Residue replacements in a minibinder against a STAS/SEC14 domain protein

The target was a STAS/SEC14 domain-containing protein from Sphingomonadales, possibly a single domain of it. The site took in its N-terminal strand, the adjacent helix, and a neighboring surface of loops and a second helix.

Target sequence: MLRLTVSGFWAPADVPAFARAVGAETQRVRAIRDDFDVIVDSLEFPVQSNDVADLLTNVMTGGAPSTSGRFAVVVGSQLNRLQAERTLVHPRLRVFLSLAEAQDWLAG

Starting binder, a 92-residue minibinder: QKKKKGKKTTATFTIEDESEDGEEKKKPYILSENPPSISDIKKAYNTFKSLIKKLRKKKGKKSKKEIEILKKEFEKQMSKYVSPEVLKEIIN

In silico complex, binder last:
Amino acid sequence: MLRLTVSGFWAPADVPAFARAVGAETQRVRAIRDDFDVIVDSLEFPVQSNDVADLLTNVMTGGAPSTSGRFAVVVGSQLNRLQAERTLVHPRLRVFLSLAEAQDWLAG
Amino acid sequence: QKKKKGKKTTATFTIEDESEDGEEKKKPYILSENPPSISDIKKAYNTFKSLIKKLRKKKGKKSKKEIEILKKEFEKQMSKYVSPEVLKEIIN
């Protein structure tokens, strides 16, 4: 399983650095298995600009084919849930309000 | 974690591989240690307004209580970065 944690306000220029790091770790794990799950801890991630949100959607869309596993996105508020559910749409992706619920889903 | 330890409002991410065979832990990547500018907060507020507008269009009058909750959440998120006085100026 890959665990991503994101925090703070991001600028659009921050997303490429994140994408490169995620891509590198994804390739390392994929060399071992191709069915790993991903959990994104965004509990400390405030609502982002639409530009950042759109770029992050591209990162998720581009990364999703690297695994047959599931993507659990954990948000810290209903506001962030609303943004995430509008932009992060994928058949293997679900949005949760708690780490515990996300972990339970990934275990089942 | 947003506890008072470190007092940083930094933009960061971490990536951890928690597989059975080879757990690897990495340091947080620091993207910025500077607090967001007033312009950044205004961009976040524009995002908030866009989300509220779509919610009203979808749910109409039924969205009133939900919008109040979302506004309080937005103000709580921003309170870590700007004073209440500055935030009032931005959202008014």
């Amino acid at each position: 399983m890959l665990r991503l944690t994101v925090s703070g306000f991001w600028a659009p220029a921050d997303v490429p650095a994140f994408a490169r790091a995620v891509g590198a770790e994804t390739q390392r794990v994929r060399a071992i298995r191709d069915d790993f799950d991903v959990i994104v801890d965004s509990l400390e991630f405030p609502v982002q600009s639409n530009d950042v949100a759109d770029l992050l959607t591209n990162v998720m869309t581009g990364g999703a084919p690297s695994t047959s596993g599931r993507f659990a996105v954990v948000v810290g508020s209903q506001l962030n849930r609303l943004q995430a559910e509008r932009t992060l749409v994928h058949p293997r992706l679900r949005v949760f309000l708690s780490l515990a619920e996300a972990q339970d889903w990934l275990a089942g | 974690q947003k506890k008072k330890k470190g007092k940083k409002t930094t933009a960061t991410f971490t990536i951890e591989d928690e597989s059975e065979d080879g757990e690897e832990k990495k340091k947080p990547y620091i993207l910025s240690e500077n607090p967001p500018s007033i312009s950044d907060i205004k961009k976040a507020y524009n995002t908030f307004k866009s989300l509220i507008k779509k919610l009203r269009k979808k749910k109409g009058k039924k969205s009133k209580k939900e919008i109040e909750i979302l506004k309080k959440e937005f103000e709580k998120q921003m309170s870590k970065y700007v004073s209440p006085e500055v935030l009032k100026e931005i959202i008014n």

Structures and outcomes alike were computed, and no binding was measured. The binder's first strand paired with target residues Met1 to Ser7, while its two helices lay across target Phe9, Pro46 to Asn50, and Ser77 to Arg86. A script made each variant from the best design so far, here called the template.

The predicted effect of T12M/F48M was stronger binding. Binder Met12 kept the backbone hydrogen bond to target Ser7, and binder Met48 lay against target Leu79 as the phenylalanine had. The contacts did not explain the gain, and neither replacement could be credited alone. This variant became the template.

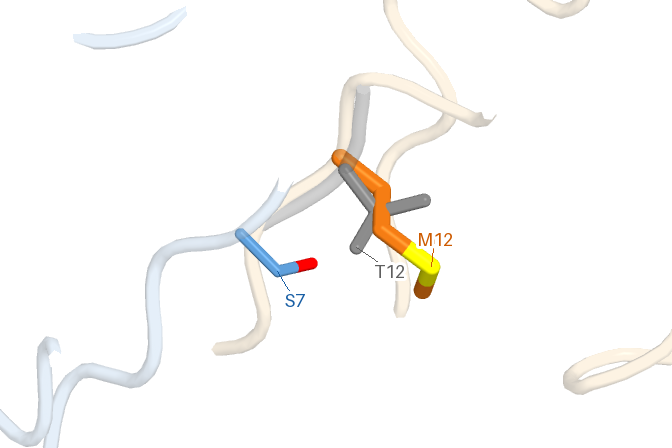
T12M beside target Ser7, with the old side chain in gray, the new one in orange and target residues in blue. Each close-up shows one of several predicted models, with close polar atoms joined by dashes; the discussion ignores those that don't recur across predictions.

Relative to the template, I15G/L51I was predicted to disfavor complex formation. Binder Ile15 had nestled among target Leu4, Ala21, Val22 and Glu25, whereas glycine only grazed target Met1, and the strand slipped out of register. Binder Ile51 still met target Leu82 and Gln83, making the missing side chain at 15 the likelier cause.

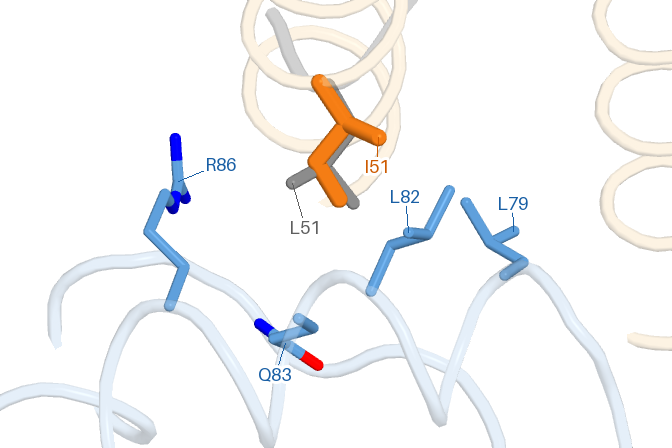
L51I with target Leu79, Leu82, Gln83 and Arg86.

The T10P/T14I variant was modelled as binding about as well as the template. Binder position 10 only brushed target Ser7 and Gly8 either way. Binder Ile14 gave up an extra hydrogen bond to target Thr5 but kept the backbone one, suggesting that the hydroxyl was dispensable.

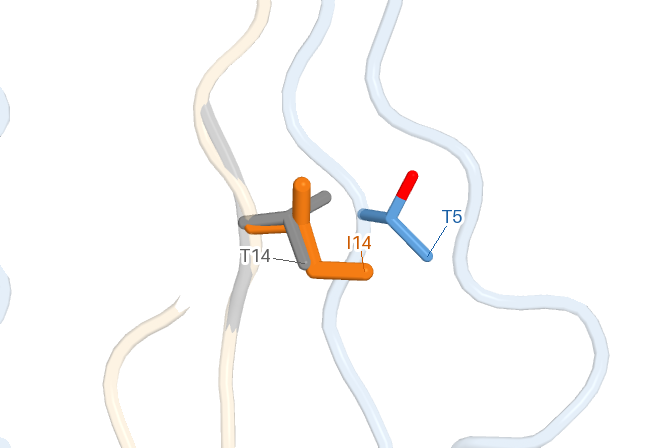
T14I beside target Thr5.

With I41E/A44V, the binder was expected to grip the target much more loosely. Binder Glu41 lost the isoleucine's faint contact with target Phe9. Binder Val44 reached beyond Phe9 to target Val47 and Ser49, while binder Thr47 lost its hydrogen bond to the target Gln48 backbone. Crowding by valine or a charge near the aromatic ring could have been responsible.

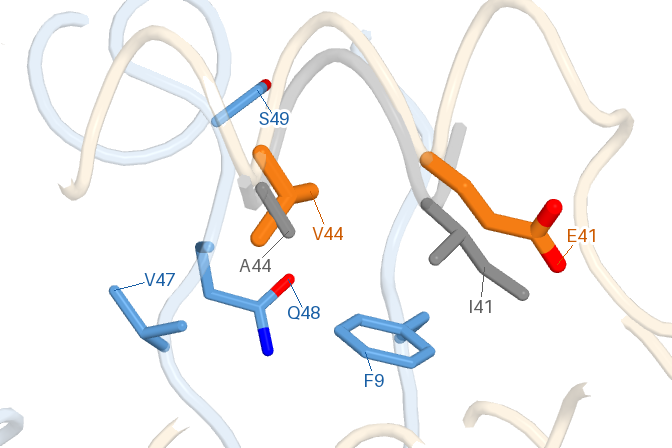
A44V and I41E with target Phe9, Val47, Gln48 and Ser49.

I15L/E73D was predicted to make binding neither stronger nor weaker. Binder Leu15 still reached target Leu4, Ala21 and Val22, and binder Asp73 preserved the hydrogen bonds to the backbone of target Gln78 and Leu79. Each conservative replacement apparently did its predecessor's job.

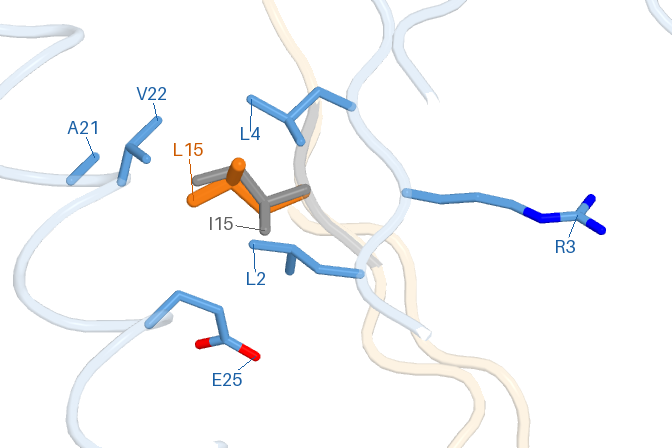
I15L with target Leu4, Ala21, Val22 and Glu25.

In the model, I15Q/L51D made complex formation less favorable. Binder Gln15 left the isoleucine's pocket for target Val29 as the strand changed register. Binder Asp51 traded contact with target Leu82 and Gln83 for a salt bridge to target Arg86, which seemingly could not offset putting polar groups at two hydrophobic positions.

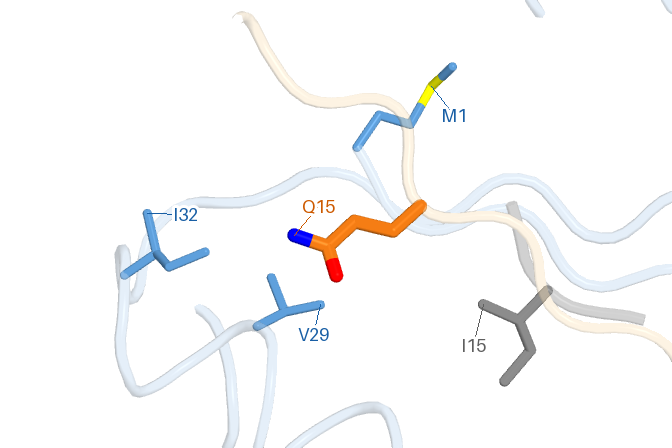
I15Q with target Met1, Val29 and Ile32, the old binder superposed on the new pose.

Y29A/K54Y/F74Y/Q77E was predicted to leave the binder less able to bind. Binder Ala29 no longer reached target Ala21, and binder Tyr74 largely withdrew from target Val47 and Leu79, although binder Tyr54 added contact with target Leu82. Binder Glu77 lost the glutamine's hydrogen bonds to target Ser77, Asn80 and the Val47 backbone, perhaps because a carboxylate cannot donate as an amide does.

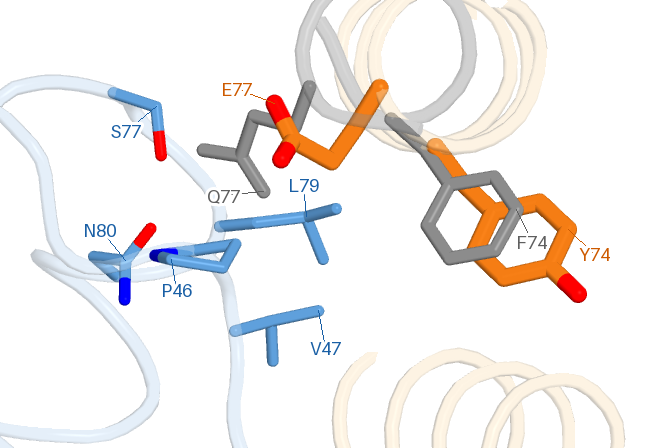
Q77E and F74Y with target Pro46, Val47, Ser77, Leu79 and Asn80.

Once T14I/Y29F/Y45W/K54D was made, the computed grip was about as tight as the template's. Binder Ile14 stayed paired with target Thr5, binder Phe29 stayed on target Ala21, and position 45 remained off the interface. Binder Asp54 turned a like-charge approach to target Arg86 into a salt bridge without net benefit, possibly because exposed ion pairs gain little in water.

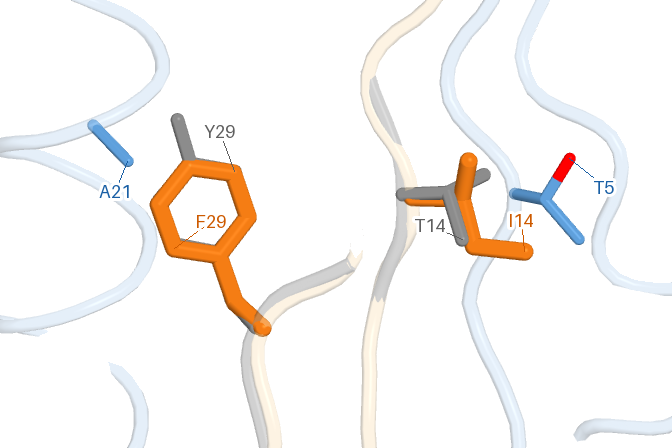
T14I and Y29F with target Thr5 and Ala21.

The expected effect of I15L/E18L on binding was negligible. Binder Leu15 this time touched target Leu4 and Glu25 but held its place. Binder Leu18 kept the backbone hydrogen bond to target Met1 and added contact with target Arg3, so this end of the strand seemed not to need an acid.

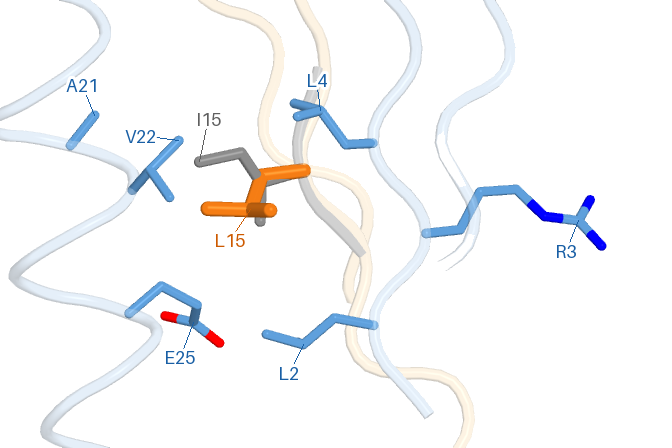
I15L with target Leu2, Arg3, Leu4, Ala21, Val22 and Glu25.

Against the template, F13W/K27E/Y29F/L70F was computed to disfavor the complex. Binder Phe13 had sat among target Val6, Trp10, Ala17, Phe18 and Ala21. Tryptophan leaned instead toward target Leu4 and Val22, and binder Ile15 lost target Ala21 and Val22, suggesting that the larger ring crowded its neighbor. Binder Phe29 also left target Ala21, while binder Phe70 kept the leucine's partners and Glu27 had none.

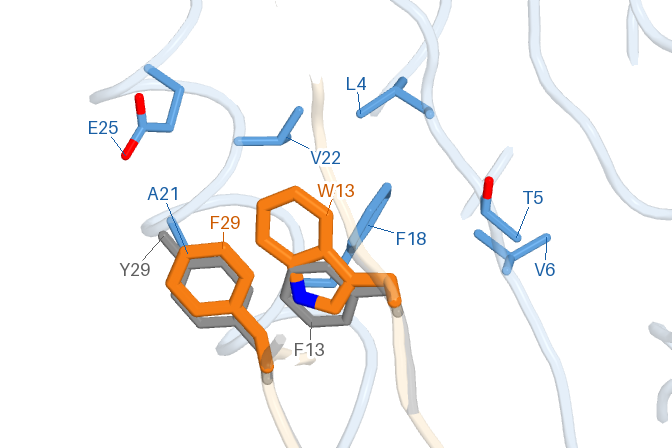
F13W and Y29F with target Leu4, Val6, Phe18, Ala21, Val22 and Glu25.

The T9V/A44G/T47A/M78F variant was predicted to be better able to bind. Binder Phe78 spanned target Phe9, Pro46 and Val47, where methionine had reached only Phe9. Binder Gly44 eased away from target Phe9, binder Ala47 exchanged hydrogen bonds to target Gln48 and Asn50 for contact with Ser49, and binder Val9 stayed clear. Smaller residues may have let the ring settle into this hydrophobic patch, though no replacement was isolated. All four were carried into the new template.

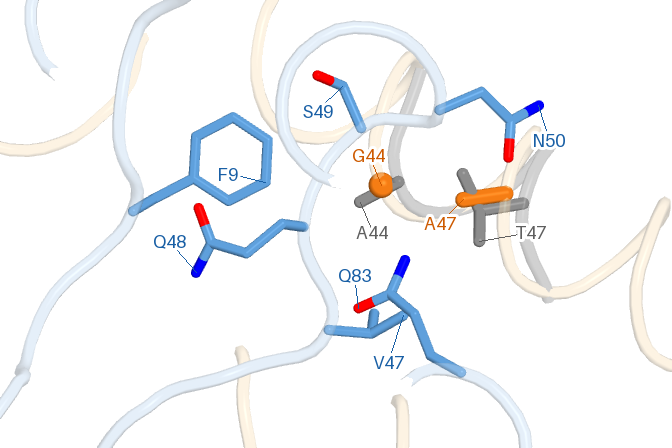
T47A and A44G with target Phe9, Val47, Gln48, Ser49, Asn50 and Gln83.

After F13D/Y29F/K43Q/E73H, the expected grip was far looser. Binder Asp13 abandoned the aromatic pocket, a poor place for a charge, and the binder rearranged so that its Phe29 paired with target Thr5 and met target Trp10 and Phe18. Binder His73 lost the hydrogen bond to target Leu79, while binder Gln43 remained peripheral.

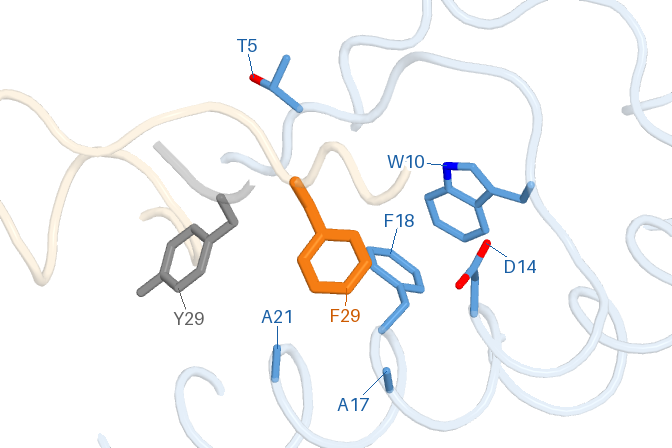
Y29F with target Thr5, Trp10, Phe18 and Ala21, the old binder superposed on the new pose.

E18R/K27R/L55N/E73S was computed to weaken binding. Binder Arg18 put a like charge beside target Arg3 in place of a salt bridge, and binder Arg27 lost the lysine's bridge to target Glu25. Binder Asn55 rested against target Leu82. Binder Ser73, presumably too short, gave up the hydrogen bonds to the target Gln78 and Leu79 backbone.

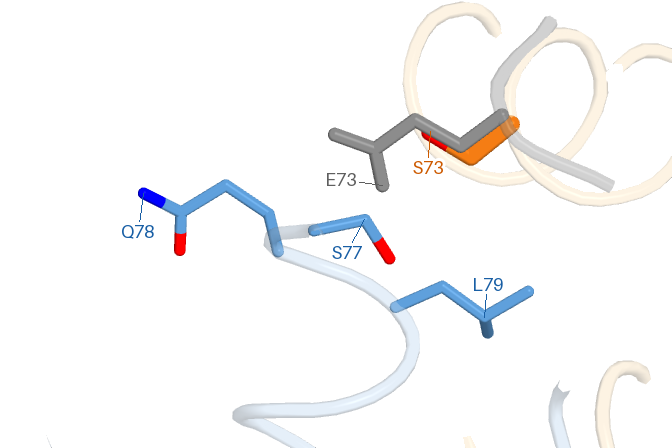
E73S with target Ser77, Gln78 and Leu79.

F13M/L70M/F74Y/Q77A was modelled as strongly disfavoring complex formation. Binder Met13 retained only target Phe18 from the pocket, and binder Met70 lost target Leu82. Binder Tyr74 left target Leu79 and hydrogen-bonded to the Val47 backbone, while binder Ala77 shed the glutamine's polar network. Both halves of the interface thinned, so no single cause stood out.

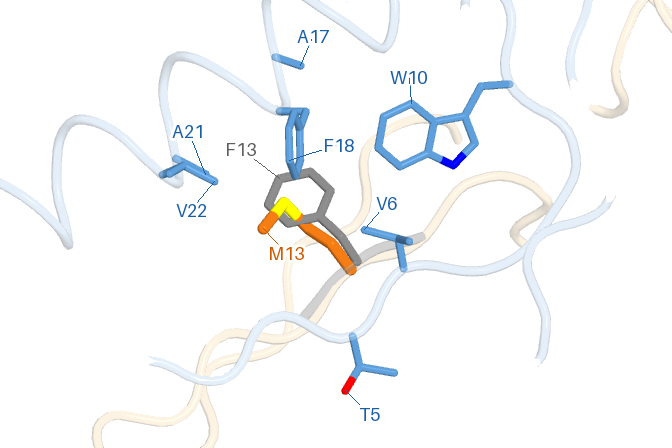
F13M with target Val6, Trp10, Phe18 and Ala21.

The I15V/D40E/F78W/K80Q variant was predicted to be much less able to bind. Binder Val15 moved out of the pocket to target Val29, and binder Trp78 kept target Phe9 but lost Pro46 and Val47. Binder Glu40 loosened its contact with target Phe9, and binder Gln80 lost a marginal one with target Glu44. Hydrophobicity without the matching shape apparently did not suffice.

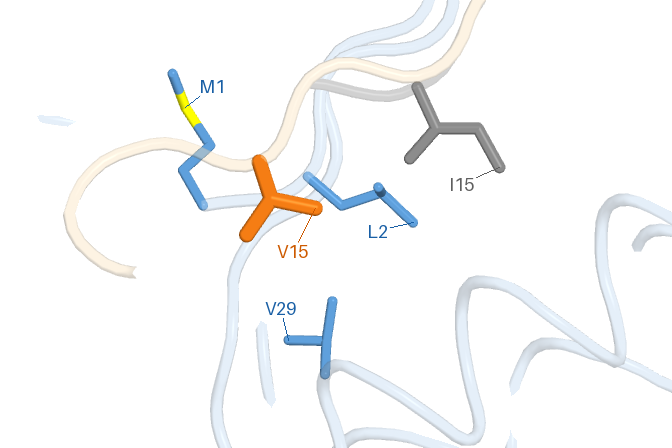
I15V with target Met1, Leu2 and Val29, the old binder superposed on the new pose.

With P36S/L70Y in place, the modelled hold on the target was far weaker. Binder Ser36 scarcely reached target Phe9, which the proline had lain against, while binder Tyr70 kept target Gln78, Leu79 and Leu82. Losing proline's rigidity may have mattered, but the contacts did not account for so large a drop.

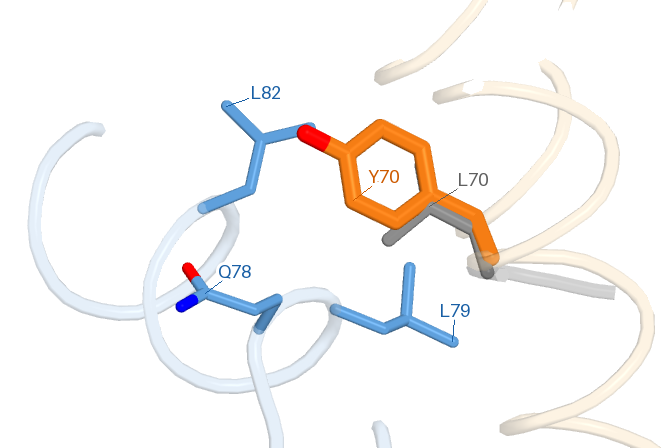
L70Y with target Gln78, Leu79 and Leu82.

The predicted effect of F13R/E16D/D17N/D40E was weaker binding. Binder Arg13 turned from the hydrophobic pocket to target Glu25, and the strand lost its pairing with target Arg3, Thr5 and Ser7. Binder Asp16 only skimmed target Met1, and binder Asn17 left target Leu2, while binder Glu40 stayed on target Phe9. Removing the aromatic anchor plausibly let the strand drift.

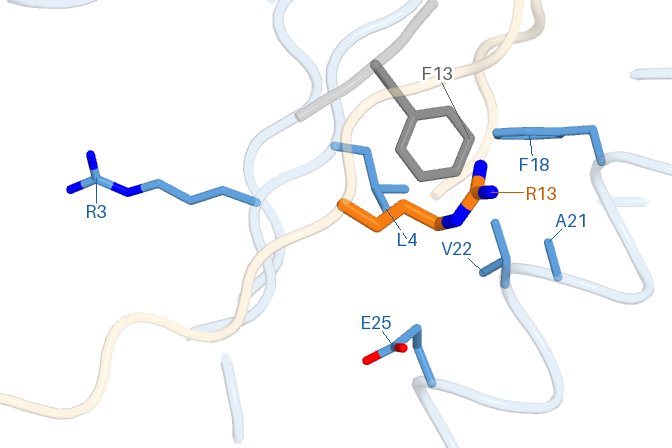
F13R with target Leu4, Phe18, Ala21 and Glu25, the old binder superposed on the new pose.

Relative to the template, A47N/F78I was predicted to make the complex far less favorable. Binder Asn47 gained hydrogen bonds to target Gln48, Asn50 and Gln83, but binder Ile78 lost target Pro46 and Val47 and hardly reached Phe9. Binder Met48 and Leu70 also lost target Leu79 and Leu82, respectively. The added polar bonds apparently could not replace the hydrophobic fit.

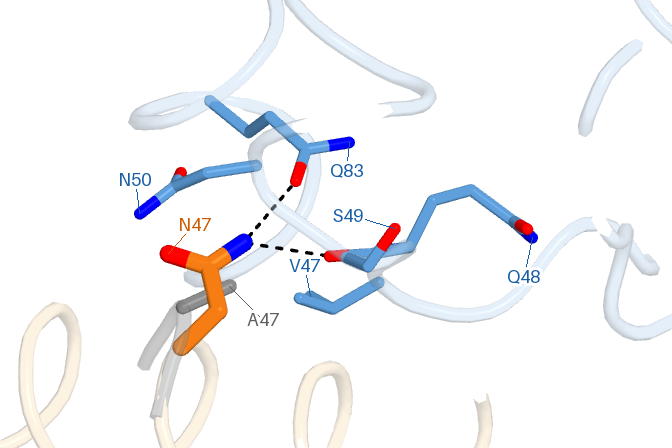
A47N with target Val47, Gln48, Ser49, Asn50 and Gln83.

The best design overall therefore carried T9V/T12M/A44G/T47A/F48M/M78F. It was predicted to bind far better than the starting binder, with a confidently modelled interface.

Final sequence: QKKKKGKKVTAMFTIEDESEDGEEKKKPYILSENPPSISDIKKGYNAMKSLIKKLRKKKGKKSKKEIEILKKEFEKQFSKYVSPEVLKEIIN

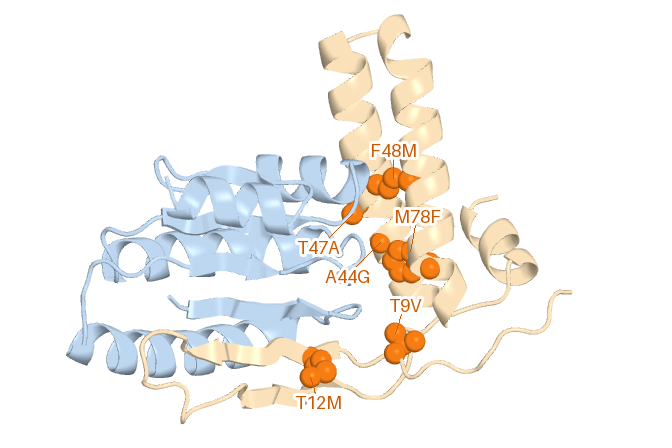
The final complex, with the target in pale blue, the binder in pale orange and side chains that differ from the start as orange spheres.

Since replacements always came in groups, the preferences at single positions remained inferences. On the strand side, the predictions favored backbone pairing along target Met1 to Ser7, anchored by binder Phe13 in the pocket of target Val6, Trp10, Phe18 and Ala21, and by isoleucine or leucine at binder position 15. Every variant that changed Phe13, or put glycine, glutamine or valine at 15, fared worse. Binder positions 14 and 18 tolerated aliphatic side chains, and 29 tolerated phenylalanine.

On the helical side, the predictions favored phenylalanine at binder position 78 against target Phe9, Pro46 and Val47, with small residues at 44 and 47 and proline retained at 36. They also favored nonpolar Met48, Leu51, Leu70 and Phe74 on the binder around target Leu79 and Leu82, an acid at binder position 73 for the backbone of target Gln78 and Leu79, and binder Gln77 to bridge target Val47, Ser77 and Asn80. They argued against charges in the hydrophobic pockets, tryptophan in place of the anchoring phenylalanines, and trading a close hydrophobic fit for extra hydrogen bonds or salt bridges.